Designing a minibinder for a Thioclava host attachment protein

The target, from the host attachment protein of Thioclava: MRQPKKTEWIVVMNAASAHVLADAEGSKAVFELEAPHESPRDKAGRSFSSGSPGRRATMAPHGDPDHAPEIAFAHQLCERLEESLGREQFDTLVLVAPPRMLGAMRDAMSAALAARVSREIHSNLASLSPRHFREKLQEALKVT

The starting binder, a helical miniprotein of 74 residues: SDLEVRQSRLRLAARNLLKELRAALRANDSRRELERKMREARETFRVIREGMRENGVDSREFERRYHELMRRLQ

Modelled complex:
């Protein structure tokens, strides 16, 4: 017997934050995550917020240190999504993110989570004001 | 195209599942942890196989490898 309806969640993210939504209108947030860096950059749209380079820069000799925080954030988000999937809280997942974050998510996902992704949309909506966010999300979801 | 993208994701999910099962064969999981992983793998397998059928991806090699690994995990 097939389930009568499928629950679809929408993940809107960039390198700094992620918003997980239960509806296409973007009005019902399930949860939100902020990347380990404290910056409010995504909400304000600023490009000059002071970062904390810290000891991490001295510990990353030849890898790609600029991508390590994004990779860590993708893993954090995937862990939360996998918990929700294990509780059967959604059936399918739409990802809305810049290409580099979509790549990080693909690398971080378990097979179970990856099997639930129905669509990827290349867009940086997480940096928008709440009002523009809803409008642009609707536009992005209408494109087939 | 949307179909090609979906096919590519299904193949990726299948490869990831087989990799996870191979890793489980090498892990020192408790019996309870292994049984949980096997239940998740069965559900993931069904989702991938159904997706492959719906999107025209040949699943025969994936199914053969999956069943072989699952037998070894029991």
């Amino acid at each position: 017997m097939r389930q009568p309806k499928k629950t679809e969640w929408i993940v809107v993210m960039n390198a700094a934050s992620a918003h997980v939504l239960a509806d296409a209108e973007g009005s019902k947030a399930v949860f939100e995550l902020e990347a380990p860096h404290e910056s409010p950059r995504d909400k304000a749209g600023r490009s000059f917020s002071s970062g904390s380079p810290g000891r991490r820069a001295t510990m990353a000799p030849h890898g790609d240190p600029d991508h390590a925080p994004e990779i860590a954030f993708a893993h954090q988000l995937c862990e939360r999504l996998e918990e929700s999937l294990g509780r059967e809280q959604f059936d399918t997942l739409v990802l809305v993110a810049p290409p580099r974050m979509l790549g990080a998510m693909r690398d971080a996902m378990s097979a179970a989570l990856a099997a639930r992704v129905s669509r990827e949309i290349h867009s940086n909506l997480a940096s928008l004001s709440p009002r523009h966010f809803r409008e642009k999300l609707q536009e992005a979801l209408k494109v087939t | 195209s949307d179909l090609e993208v979906r096919q590519s994701r299904l193949r990726l999910a299948a490869r990831n599942l087989l990799k996870e099962l191979r890793a489980a064969l090498r892990a020192n999981d408790s019996r309870r942890e292994l049984e949980r992983k096997m239940r998740e793998a069965r559900e993931t397998f069904r989702v991938i196989r159904e997706g492959m059928r719906e999107n025209g991806v040949d699943s025969r090699e994936f199914e053969r490898r999956y069943h072989e690994l699952m037998r070894r995990l029991q």

The site centres on a helical patch of target alanines, A111, A112, A114 and A115, bordered by R106, R116, V117 and E120. The binder meets it with R9, A13, N16, L17 and E20 on helix 1, and E43, T44, V47 and I48 on helix 2.

All structures and effects here come from prediction rather than measurement. Each substitution is made in the parent, the best binder so far.

Problem. If the binder carries E43L, in helix 2, does its predicted binding get stronger?

Solution. No, it weakens. E43 forms a salt bridge with target R116, and the mutant cannot be placed reliably on the target. Leucine has no charge to offer the arginine, which may explain the loss.

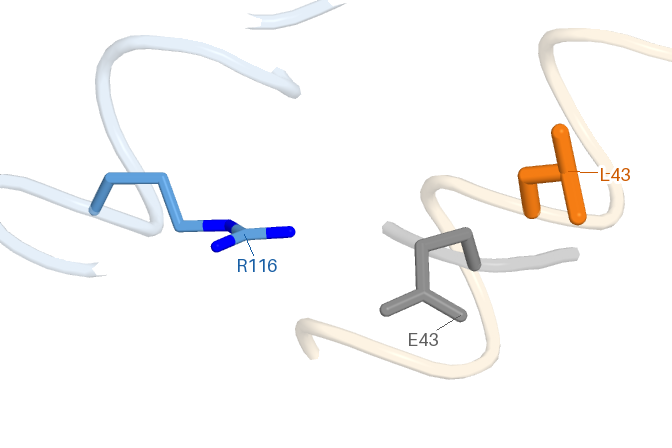
E43L beside target R116, with the old side chain in gray, the new one in orange and the target in blue. Here and below, any dashes link polar atoms that lie close in one sampled model; the text goes by what most predictions agree on, which may be fewer bonds.

Problem. Following V5T, in helix 1, how does the binder compare with the parent?

Solution. It is predicted to bind better. Neither side chain keeps a contact with the target. Elsewhere, binder R9 trades its salt bridge with target E120 for a hydrogen bond to the backbone of target S118, though this does not clearly explain the gain. The V5T mutant becomes the parent.

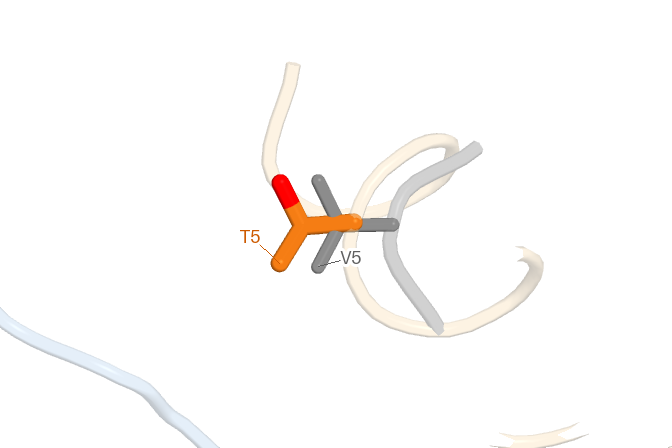
V5T, with no target residue near enough to draw.

Problem. Does E20D, in helix 1, reduce the binder's predicted affinity?

Solution. Yes, sharply. E20 rests against target A111 and hydrogen bonds to its backbone, whereas the mutant's placement is uncertain. Aspartate keeps the charge but is one carbon shorter, so it may fail to reach.

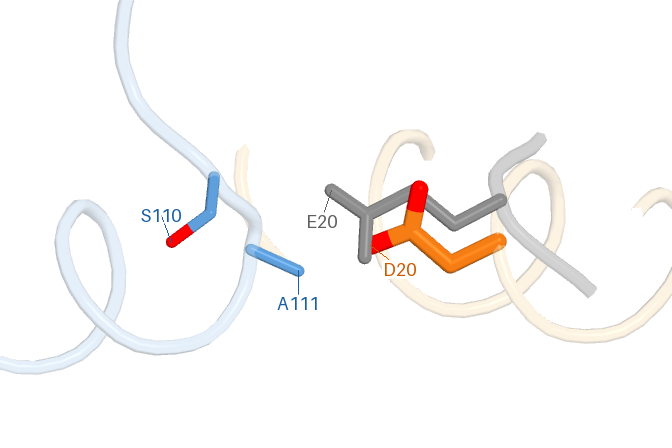
E20D with target S110 and A111.

Problem. What is the verdict on R65Q, in helix 3?

Solution. Neutral, by prediction. Neither arginine nor glutamine engages the target steadily, so this charge seems to matter little. We keep the parent.

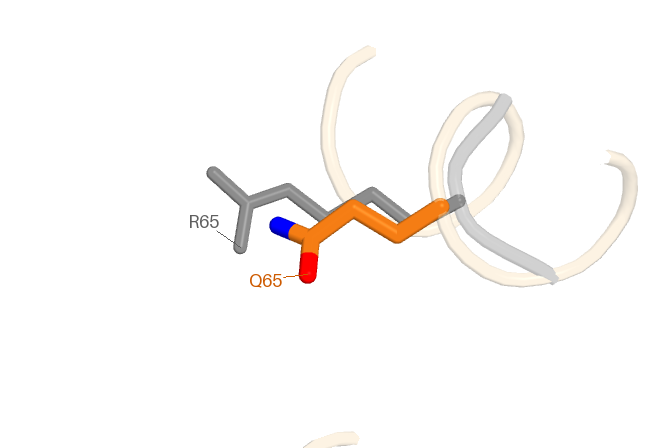
R65Q, with no target residue within drawing range.

Problem. With E43V in helix 2, would we expect stronger binding?

Solution. No, we would expect weaker binding. Valine gives up the salt bridge with target R116 and finds no lasting contact in its place. Binder R9 also loses a hydrogen bond to the backbone of target V117. As with leucine, the missing charge is a plausible cause.

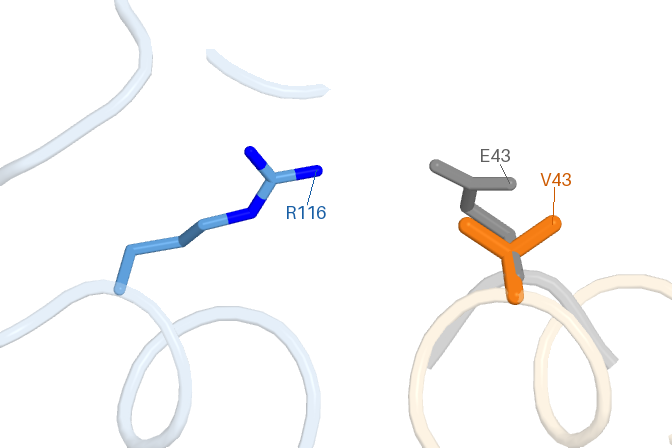
E43V with target R116.

Problem. After A13Y, in helix 1, how does binding compare with the parent's?

Solution. It is predicted to be far worse. A13 lies against target A114 and A115, and with tyrosine no dependable arrangement emerges. Alanines let helices approach closely, probably leaving no room for a ring.

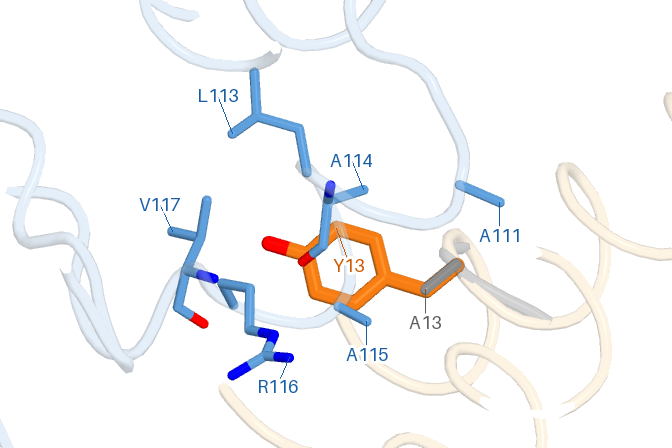
A13Y laid onto the parent's pose, with target A111 and L113 through V117.

Problem. Does A27W, in a binder loop, lower the computed affinity?

Solution. Yes, greatly. A27 has no regular partner on the target, yet the mutant's binding mode is unresolved. The parent's contacts do not explain this.

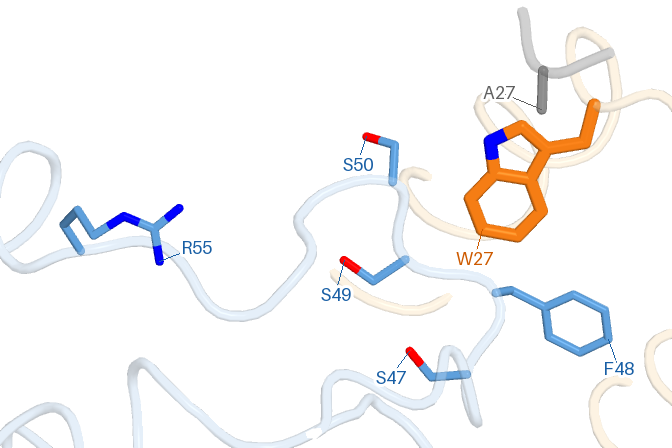
A27W with target S47 through S50 and R55.

Problem. And the verdict on A27Q, in the same loop?

Solution. Predicted to be neutral, so the parent stays. Glutamine, like alanine, holds no steady contact. Binder R9 regains its salt bridge with target E120 and loses its hydrogen bonds to the target backbone at V117 and S118. Since a longer polar residue is tolerated, tryptophan's bulk or hydrophobicity may be the difficulty.

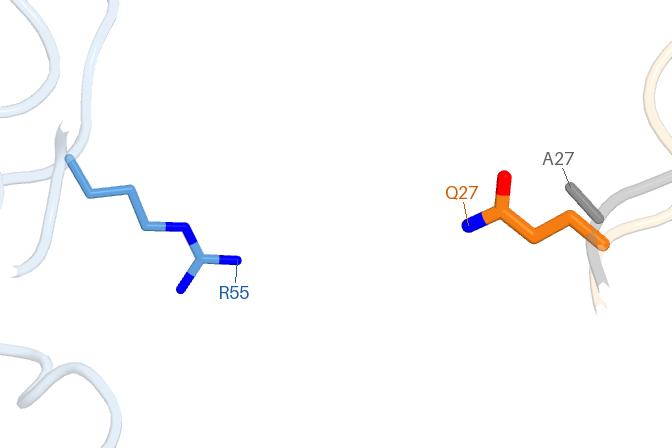
A27Q with target R55.

Problem. If helix 2 carries K37W, does modelled binding strengthen?

Solution. No, it weakens a great deal. K37 makes no persistent contact, and the mutant has no trustworthy position on the target. No lost contact at this position accounts for the result.

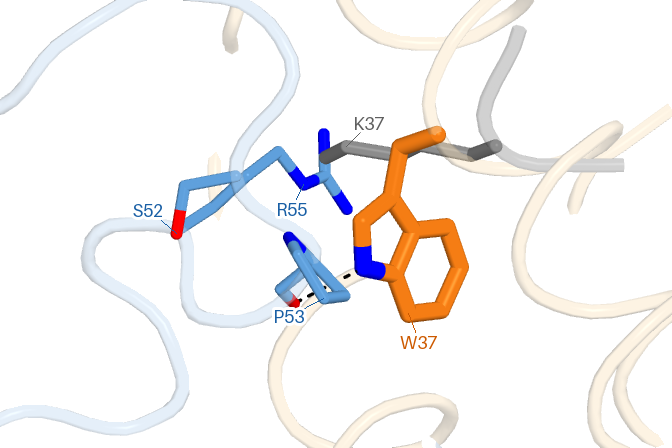
K37W with target S52, P53 and R55.

Problem. Following A13V, in helix 1, how does the mutant stand against the parent?

Solution. Its predicted binding is much worse. The fit of A13 against target A114 and A115 gives way to an uncertain complex. Valine is far smaller than tyrosine, so even modest bulk seems too much here, and its lower helix propensity may add to the cost.

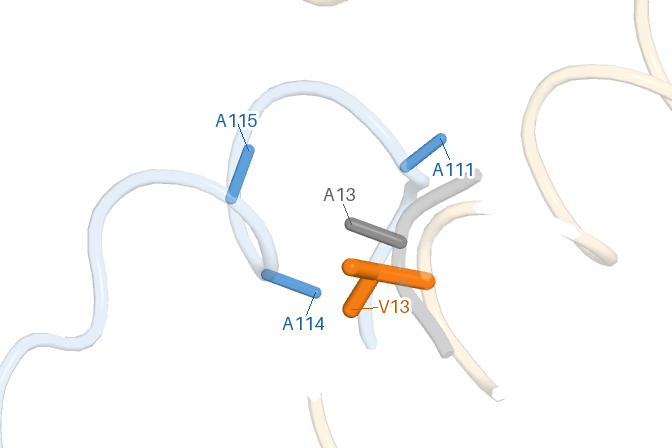
A13V with target A111, A114 and A115.

Problem. Does E43Y, in helix 2, reduce the expected affinity?

Solution. Yes, by a wide margin. Tyrosine cannot replace the salt bridge with target R116, and the mutant docks unconvincingly. Leucine, valine and tyrosine all remove the charge and all fare worse, which suggests that this parent relies on the pairing.

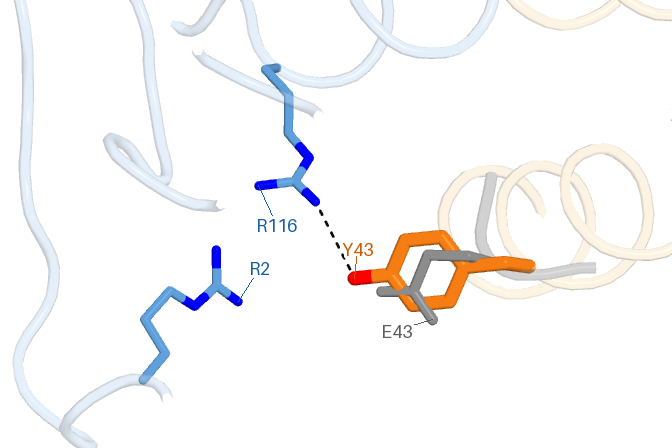
E43Y with target R2 and R116.

Problem. How should we judge I48E, in helix 2?

Solution. Strongly detrimental in the prediction. I48 makes a nonpolar contact with target A115, while the mutant has no well-defined placement. Burying a carboxylate against a methyl group would probably cost it water without supplying a partner.

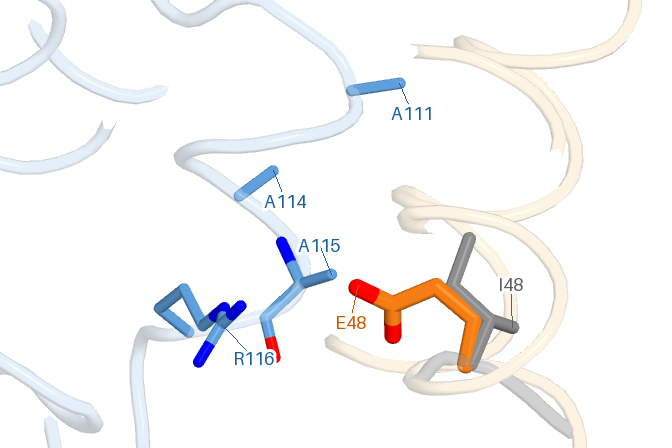
I48E laid onto the parent's pose, with target A111, A114, A115 and R116.

Problem. If the binder carries D2I, at the start of helix 1, is stronger binding predicted?

Solution. No, it stays about the same, and we keep the parent. Both side chains lie against target T144, so that contact appears indifferent to charge.

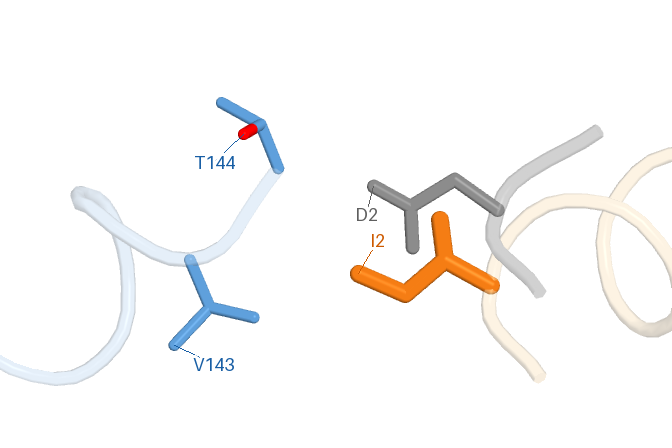
D2I with target V143 and T144.

Problem. With L12V in helix 1, how does the binder compare with the parent?

Solution. It is expected to bind far worse. L12 leans on target R106, and the valine mutant cannot be positioned with confidence. The shorter, beta-branched side chain may miss the arginine or suit the helix less well.

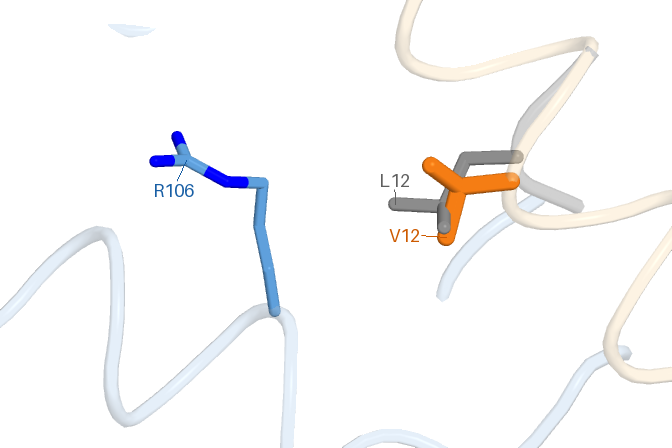
L12V with target R106.

Problem. Does E20A, in helix 1, lower the modelled affinity?

Solution. Yes, severely. Alanine's side chain cannot make the hydrogen bond that E20 forms with the backbone of target A111, and the complex becomes doubtful. Together with E20D, this suggests a need for both the polar group and the length to deliver it.

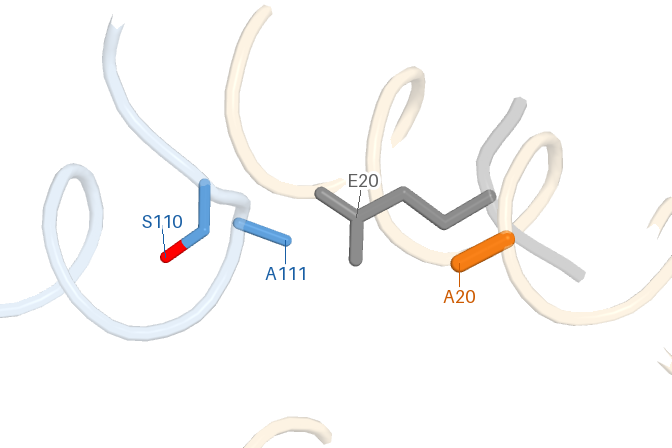
E20A with target S110 and A111.

Problem. What is the verdict on T44V, in helix 2?

Solution. Highly detrimental, as computed. T44 sits against target A111 and A112, and no reliable fit is found with valine. The two residues are nearly the same shape, so the hydroxyl may matter, although the contacts do not show why.

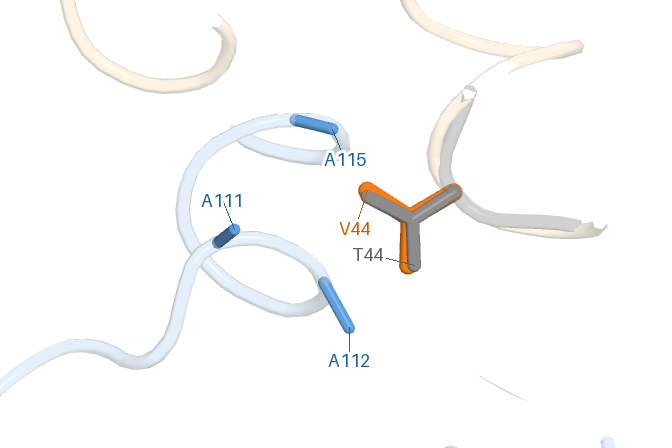
T44V laid onto the parent's pose, with target A111, A112 and A115.

Problem. If the binder carries R9Y, in helix 1, does its predicted binding get stronger?

Solution. Yes, much stronger, and this mutant becomes the parent. R9 runs along target V117 through E120, hydrogen bonding to the backbone of V117 and S118. Y9 instead nestles among target R106, M109, A114, V117 and E120, and hydrogen bonds to E120. The ring probably fills this partly nonpolar surface better, and it removes a positive charge near target R106.

The binder also shifts. Its D2 gains a salt bridge with target R119, and its T5 now touches target R119 and E120. Meanwhile, binder E43 loses its salt bridge with target R116, and binder E20 and V47 stop packing against target A111 and A115, respectively. The gain may therefore reflect the new seating as well as the ring.

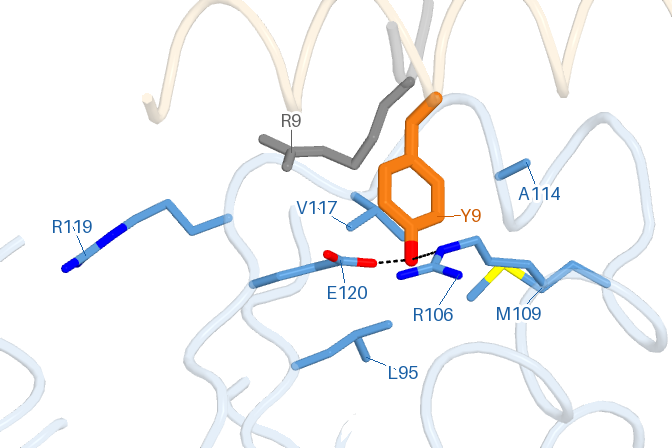
R9Y with target L95, R106, M109, A114, V117, R119 and E120.

The best design, V5T+R9Y, has a confidently modelled interface and is predicted to bind far better than the start: SDLETRQSYLRLAARNLLKELRAALRANDSRRELERKMREARETFRVIREGMRENGVDSREFERRYHELMRRLQ

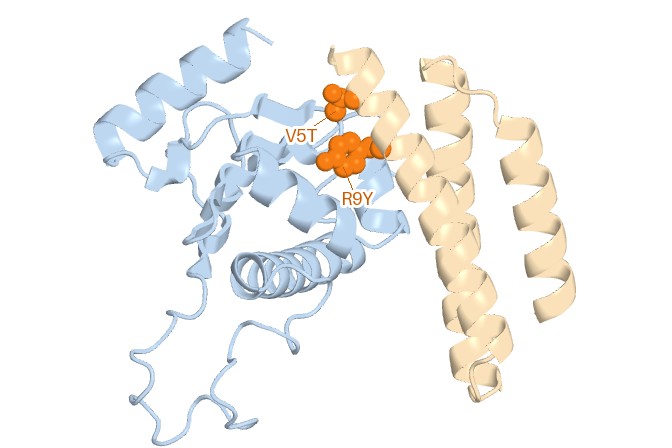
The whole complex, with the target in pale blue, the binder in pale orange and the V5T+R9Y side chains as orange spheres.

What, then, does this target want? The predictions favor tyrosine at binder position 9, with its ring against target M109, A114 and V117 and a hydrogen bond to target E120. Over the alanine patch they favor a small alanine at binder position 13, threonine at 44, and a glutamate at 20 that reaches the backbone of target A111. Leucine is preferred at 12, beside target R106, and threonine over valine at 5. Binder R6, N16, L17 and V47 also line the final interface, but no substitution tests them.

The predictions also favor keeping binder E43 and I48, though that evidence precedes R9Y and neither is among the final contacts. Conversely, binder D2 appears replaceable before R9Y but pairs with target R119 afterward. In the binder, the predictions argue against extra bulk at 13, shorter side chains at 12 and 20, valine at 44, a negative charge at 48, and tryptophan at 27 or 37.